The target is an anti-anti-sigma factor from Streptomycetaceae, or possibly one domain of it. The binder, a 66-residue minibinder, sits against a long target loop, the strand that follows it and a nearby helix.

Target sequence: MTIEWQYTAGEDFGLLSLAGYLGPEGAHRFTGAIDWVMARGTGPVVVDMTGLRGWSLAGQLAVTEAARRLTEHGRGLELAAIPADGSLVPDGDCPPIAVHSDLAAALAAHGARDQGDVGRQE

Starting binder: GLRLRAARRRSAIIQAENFIRFLRRKRERGEFEEIIKLIIKFYRYFRRSFPDFESILKRALRRFFQ

The two are predicted to dock like this:
């Protein structure tokens, strides 16, 4: 089991949407997605986890490593809708990771919801 | 600004609540040694990341041990 991912560029942030299971195989796919995102954009990256059925320790570690990598490049990592079957338990030196209850809350924090949803014209 | 502080506070609450829920599941499984290690690890991160909101986690942990 692995993940599918889709990237949507926002005005002040990037949105990386995940679906599937963020386990050991998914962690490799996620790291590849972060590699791709690192080449694009300059703002924080919101990882939307609404479509995840769950995540393993390997997936959780991949997320904290992504936070380190993004911070090293002057960007930040944010999470929306963390799966219930695990917890984000970063090492004490990991940069802060913002967490939102769901995608709508994340979008509201960046002001994107006031301009309508992405699906309004697609 | 004020919106940034409010967003950080909400994030701190969500993360503390998620962590406590995770600990409760571990306790139900009898994994007590791991619980202490996880608390120490998460507390170090939380205090550094959310210094203004450290009390949120302290209260949640106190309730977990009641």
């Amino acid at each position: 089991m692995t993940i599918e991912w889709q990237y949507t560029a926002g005005e002040d942030f990037g949105l990386l949407s995940l679906a599937g299971y963020l386990g050991p195989e998914g962690a490799h796919r996620f790291t590849g997605a972060i590699d791709w995102v690192m080449a694009r954009g300059t703002g924080p990256v919101v990882v939307d986890m609404t479509g995840l059925r769950g995540w393993s320790l390997a997936g959780q570690l991949a997320v904290t490593e992504a936070a380190r990598r993004l911070t090293e490049h002057g960007r930040g990592l944010e999470l929306a809708a963390i799966p219930a079957d695990g917890s984000l338990v970063p090492d004490g030196d990991c940069p802060p990771i913002a967490v939102h209850s769901d995608l709508a809350a994340a979008l509201a924090a960046h002001g994107a919801r006031d301009q309508g949803d992405v699906g309004r014209q697609e | 600004g004020l919106r940034l502080r409010a967003a950080r506070r909400r994030s701190a609450i969500i993360q503390a609540e998620n962590f406590i829920r995770f600990l409760r599941r571990k306790r139900e499984r009898g994994e007590f040694e791991e619980i202490i290690k996880l608390i120490i690890k998460f507390y170090r991160y939380f205090r550094r990341s959310f210094p203004d909101f450290e009390s949120i986690l302290k209260r949640a942990l106190r309730r977990f041990f009641q």

All structures and changes in binding come from a computational model that evaluates predicted interfaces, and none is measured. Mutations are always in the binder, and the baseline is the best design so far.

## Positions 45 and 48

What does Tyr45Leu + Arg48Met do to the starting binder? The design is predicted to bind much more weakly, and the model cannot place it reliably. In the baseline's second helix, Tyr45 rests on target Pro90, Cys94 and Pro96 and hydrogen-bonds to the Ile97 backbone, while Arg48 bonds to the target backbone from Gly92 to Cys94. Neither replacement side chain can donate such bonds, a plausible cause.

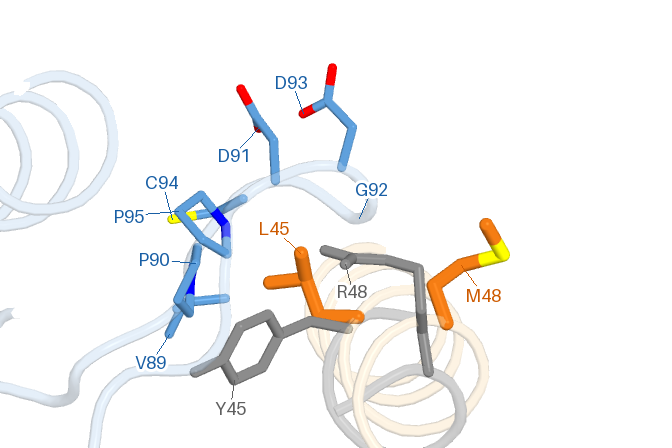
Tyr45Leu + Arg48Met laid onto the baseline pose near target Pro90 to Pro95, with old side chains gray, new ones orange and target residues blue. Dashes in these pictures mark polar contacts in a single prediction; the text counts only contacts that most of the models share.

## Positions 44 and 45

How does Arg44Lys + Tyr45Phe fare? Predicted affinity decreases sharply, with no dependable pose. Arg44 only grazes target Gly92, and lysine keeps its charge. Phenylalanine keeps the ring at 45 but lacks the hydroxyl, so the bond to target Ile97 is the likelier loss, though neither mutation is tested alone.

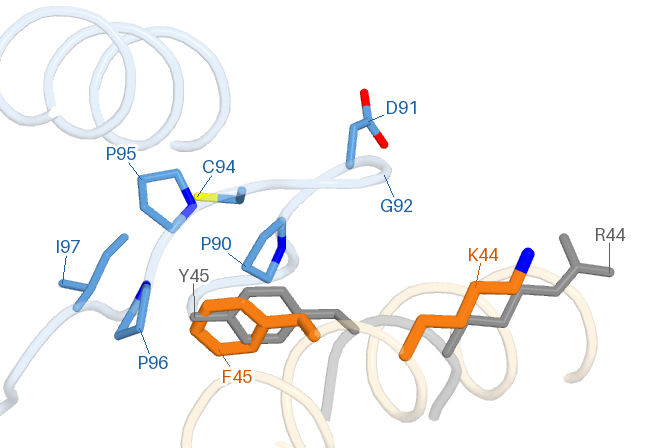
Arg44Lys + Tyr45Phe near target Pro90, Gly92, Cys94, Pro96 and Ile97.

## Positions 42 and 45

What about Phe42Leu + Tyr45Gln? This is expected to be a far weaker binder, again without a trustworthy pose. The pair removes the rings lying against target Val89 and the nearby prolines. Glutamine can hydrogen-bond, but probably cannot reproduce tyrosine's reach and broad face.

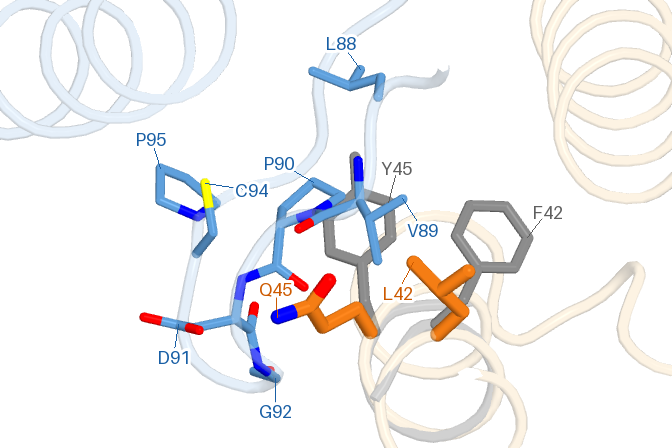
Phe42Leu + Tyr45Gln laid onto the baseline pose near target Leu88 to Gly92.

## Positions 19 and 25

What happens with Phe19Leu + Arg25Trp in the first helix? It is expected to hurt badly, and its placement is uncertain. Baseline Phe19 covers target Val89, and Arg25 hydrogen-bonds to the target's Ala84 backbone. Leucine offers less surface and tryptophan is a stiff substitute for arginine, so either could be responsible.

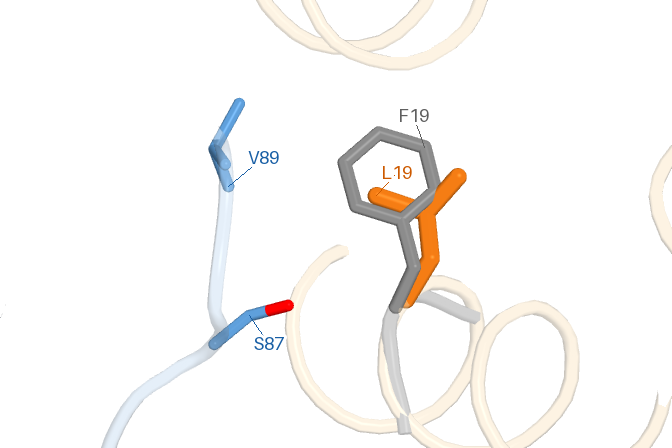
Phe19Leu laid onto the baseline pose beside target Ser87 and Val89.

## Positions 7 and 42

How does Ala7Glu + Phe42Gln compare? It is predicted to bind more tightly and becomes the baseline. Ala7 has no lasting target contact, whereas Glu7 forms a salt bridge with target Arg113. Gln42 keeps phenylalanine's contact with target Val89 and adds a hydrogen bond to the Leu88 backbone. Binder Arg3 also meets target Ala112, while Arg48 loses its bond to Cys94. Both mutations supply a polar partner, and either may explain the gain.

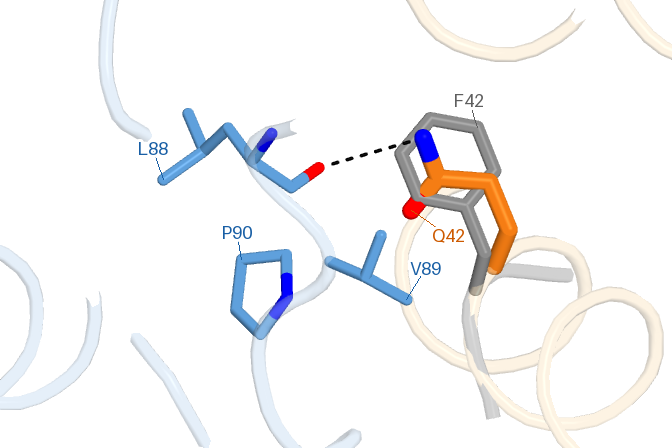
Phe42Gln beside target Leu88, Val89 and Pro90.

## Positions 35 and 42

What follows from Ile35Val + Gln42His? Predicted affinity decreases steeply. Neither residue at 35 holds a steady target contact. His42 still touches target Val89 but loses the Leu88 bond, perhaps because its ring cannot match glutamine's geometry. The bridge from Glu7 to target Arg113 and the bond from Asn18 to target Ser87 also disappear.

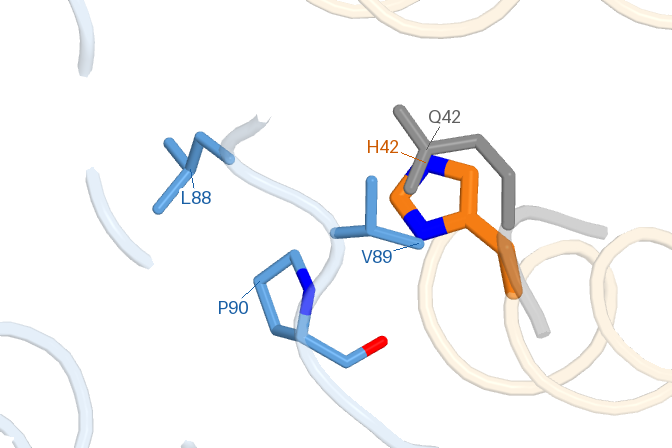
Gln42His beside target Leu88, Val89 and Pro90.

## Positions 14 and 18

What is the effect of Ile14Val + Asn18Leu? Predicted affinity is about the same, so the baseline stays. The shorter Val14 keeps target Val99 but leaves His100 and Ser101. Leu18 keeps target Ile82 while giving up asparagine's hydrogen bonds to Gly86 and Ser87. New packing by Phe22 on target Asp85 and Arg25 on Ala84 may compensate.

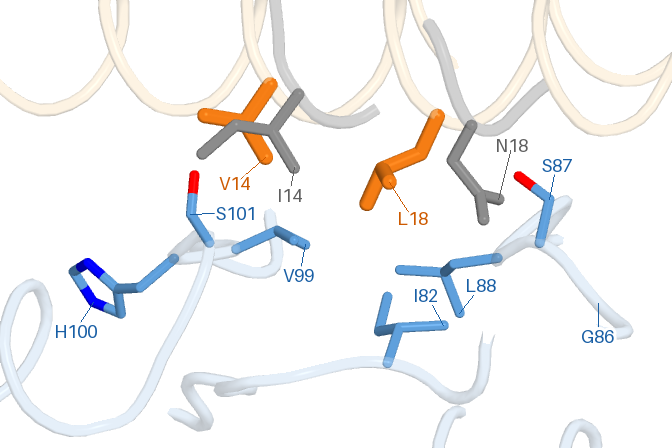
Ile14Val + Asn18Leu near target Ile82, Gly86, Ser87 and Val99 to Ser101.

## Positions 18 and 49

And Asn18Leu + Ser49Ala? Expected binding is essentially unchanged, and neither is kept. Leu18 again touches only target Ile82, and Ala49 sits against target Pro96 as serine does. Asparagine's hydrogen bonds and serine's hydroxyl both appear dispensable here.

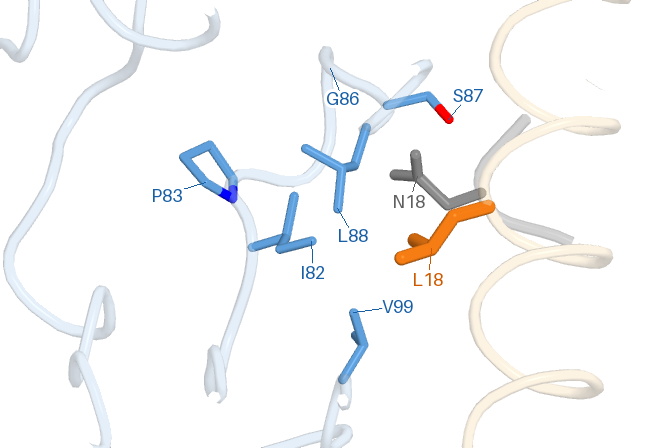
Asn18Leu near target Ile82, Gly86 and Ser87.

## Positions 22 and 49

Where does Phe22Trp + Ser49Glu lead? The design is predicted to bind far more weakly. Trp22 adds target Val89 to phenylalanine's contacts with Gly86 and Ser87, and Glu49 still meets target Pro96. Despite some new backbone bonds elsewhere, Asn18 leaves target Ser87 and Lys41 loses its salt bridge to target Asp91. The larger ring may disturb the loop, or a charge may suit the proline surface poorly.

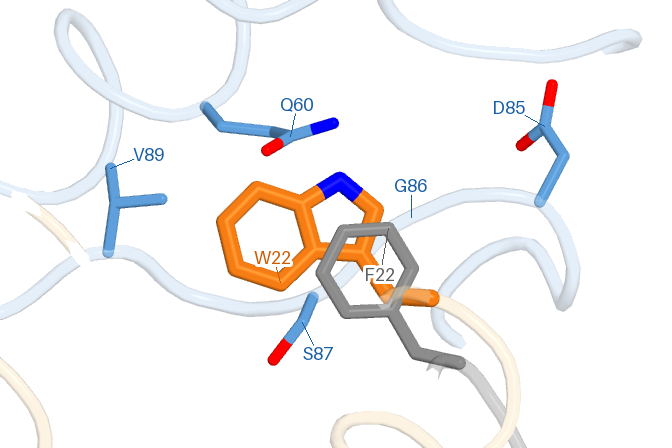
Phe22Trp near target Asp85, Gly86, Ser87 and Val89.

## Positions 7 and 42 again

What does Glu7Asp + Gln42Leu bring? It is expected to hurt greatly, and no reliable pose emerges. Aspartate keeps the charge but may fall short of target Arg113, and leucine's side chain cannot bond to the target's Leu88 backbone.

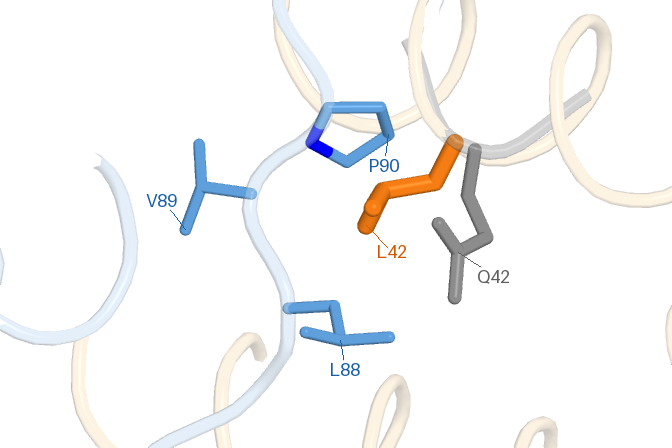
Gln42Leu beside target Leu88, Val89 and Pro90.

## Positions 38 and 48

How does the binder take Leu38Lys + Arg48Ala? Predicted affinity decreases heavily, leaving the pose unresolved. In the baseline, Leu38 only brushes target Val89, and Arg48 only brushes Gly92 and Asp93. Such light contacts do not explain the loss, though a charge beside valine could be costly.

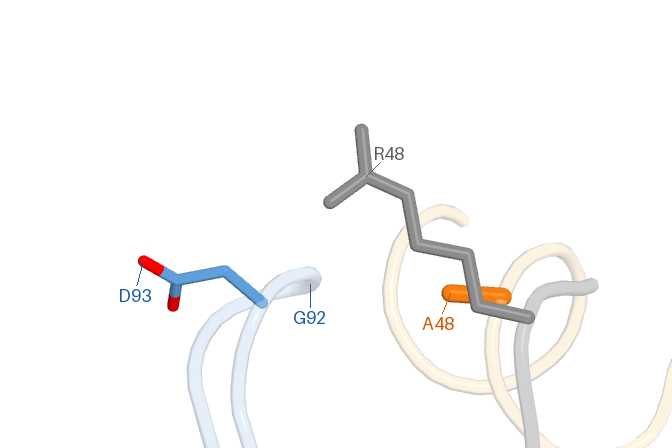
Arg48Ala near target Gly92 and Asp93.

## Positions 15 and 22

What comes of Gln15Trp + Phe22Thr? A much weaker binder is expected, with no convincing placement. Gln15 hydrogen-bonds to the target's Ile97 backbone and lies against Val99, where tryptophan may be too bulky. Threonine also removes most of the surface that Phe22 presents to target Gly86 and Ser87.

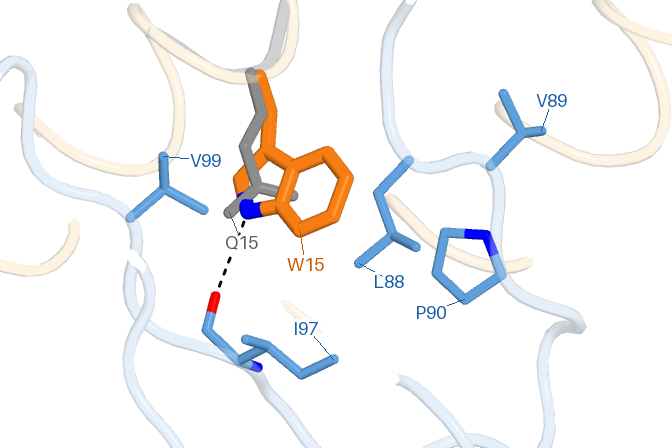
Gln15Trp near target Val89, Pro90, Ile97 and Val99.

## Positions 4 and 19

What results from Leu4Tyr + Phe19Tyr? It is predicted to bind much more weakly, and the model settles on no firm pose. Leu4 scarcely reaches target Arg113, while Phe19 lies against Val89. A hydroxyl may be unwelcome at that nonpolar contact, although Tyr4 could also contribute.

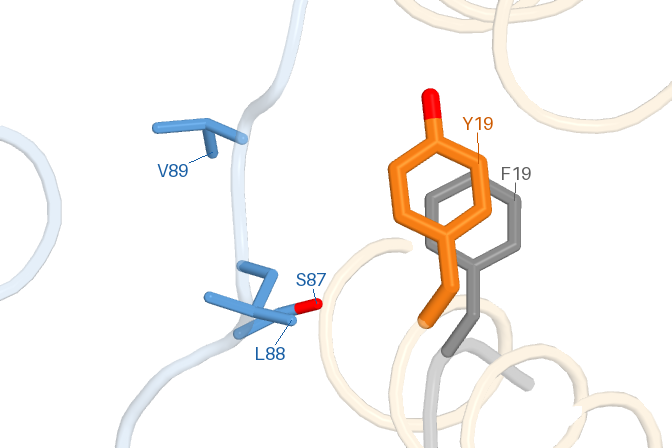
Phe19Tyr beside target Ser87, Leu88 and Val89.

## Positions 18 and 22

How does Asn18Leu + Phe22Leu perform? Predicted affinity increases, making this the baseline. Leu18 trades asparagine's hydrogen bonds for packing across target Ile82, Gly86 and Ser87, while Leu22 keeps Ser87 but leaves Gly86. Arg25 gains a bond to the target's Asp85 backbone, though the Glu7 salt bridge drops out. Since Leu18 reaches only Ile82 in the designs with Phe22, the smaller neighbor may let it settle against the loop.

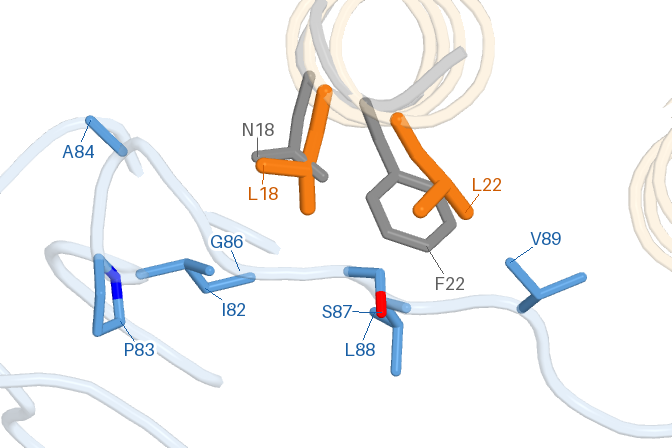
Asn18Leu + Phe22Leu near target Ile82, Gly86 and Ser87.

## Positions 14 and 41

What does Ile14Val + Lys41Arg change? This is expected to be a weaker binder. Val14 loses target His100. Arg41 keeps lysine's bond to the target's Val89 backbone but loses the salt bridge to Asp91, and Leu18 slips off target Gly86 and Ser87. These losses may add up, since Val14 is tolerated in an earlier pairing.

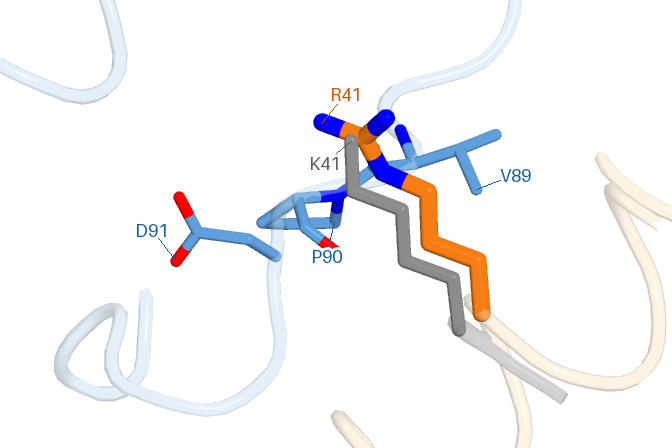
Lys41Arg beside target Val89, Pro90 and Asp91.

## Positions 22 and 25

What about Leu22Thr + Arg25Lys? Predicted affinity decreases by a wide margin. Thr22 replaces packing on target Ser87 with hydrogen bonds to it. Lys25 bonds to the target's Ala84 backbone in place of arginine's hold on Asp85 and Gly86, and Leu18 loses Gly86 and Ser87. The new polar contacts apparently cannot make up for the lost fit.

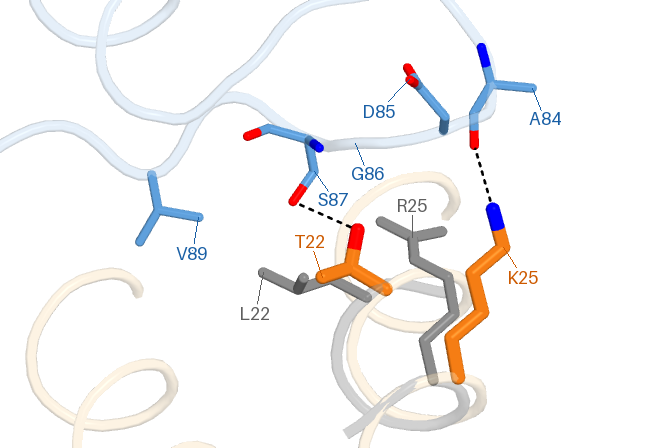
Leu22Thr + Arg25Lys near target Ala84 to Ser87.

## Positions 41 and 49

How does Lys41Arg + Ser49Ala turn out? Predicted binding holds roughly level, and the baseline stands. Here Arg41 preserves the salt bridge to target Asp91 and bonds to the backbone of Pro90 as well as Val89. Ala49 stays on target Pro96. Either positive residue seems workable at 41 when the bridge survives.

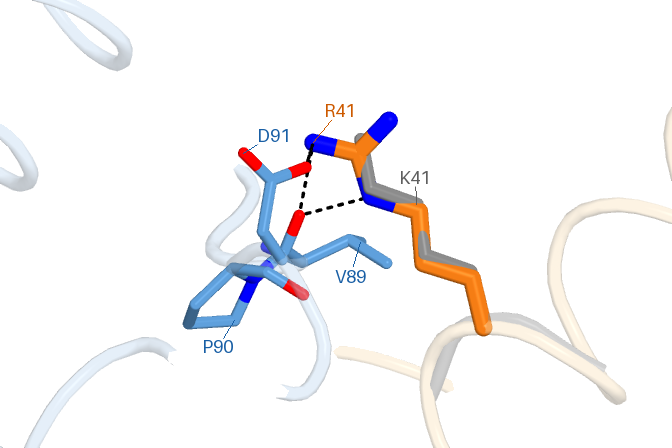
Lys41Arg beside target Val89, Pro90 and Asp91.

## Positions 12 and 49

What does Ala12Val + Ser49Ala do? The design is predicted to bind more tightly, and both mutations are kept. Position 12 has no steady target contact before or after, and Ala49 retains target Pro96. Phe50 takes over from Tyr45 on that proline, and the bridge from Glu7 to target Arg113 returns. Designs with Ala49 and other partners show no gain, so Val12 may act indirectly, but the contacts do not show how.

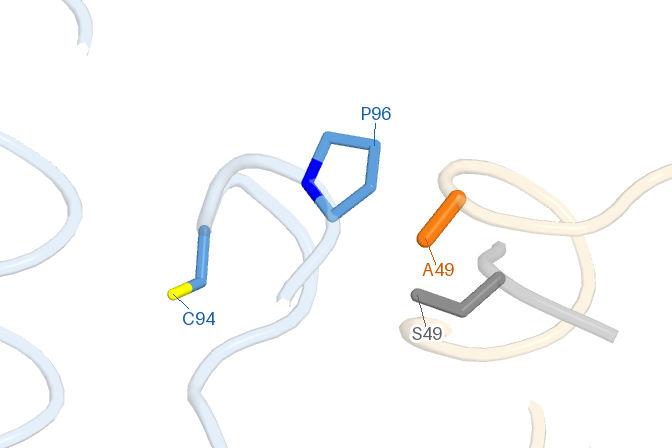
Ser49Ala near target Cys94 and Pro96.

## The resulting binder

That last design is the best overall. It carries Ala7Glu + Ala12Val + Asn18Leu + Phe22Leu + Phe42Gln + Ser49Ala and is predicted to bind far more tightly than the start, with a confidently modelled interface.

Final binder: GLRLRAERRRSVIIQAELFIRLLRRKRERGEFEEIIKLIIKQYRYFRRAFPDFESILKRALRRFFQ

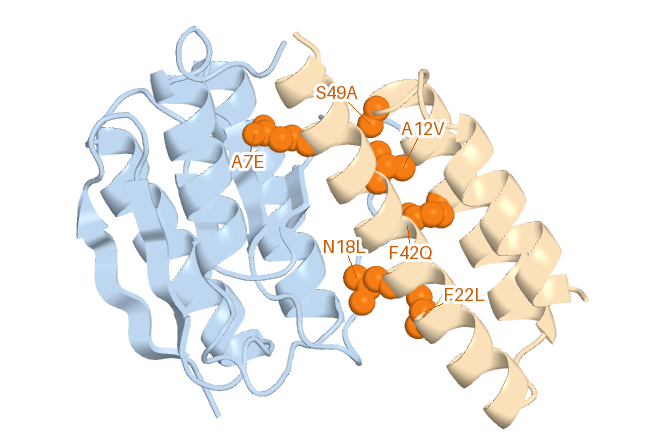
The whole final complex, with the target pale blue, the binder pale orange and side chains that differ from the start as orange spheres.

## What the target wants

The predictions favor side chains that hydrogen-bond to exposed target backbone: Ser11 to Val99, Gln15 and Tyr45 to Ile97, Arg25 to Asp85 and Gly86, and Gln42 to Leu88. They also favor close nonpolar packing, with Ile14 on the target strand, leucines at 18 and 22 against the loop around Ser87, Phe19 on Val89, and Ala49 with Phe50 on Pro96. Val12 accompanies these away from the interface. For charge pairing, they favor glutamate at 7 facing target Arg113 and lysine or arginine at 41 facing Asp91.

The modelled results argue against replacing Tyr45, Phe19 or Arg25, and against leucine or histidine at 42, tryptophan or threonine at 22, and glutamate at 49. Because every mutation comes with a partner, these preferences for single positions remain inferences.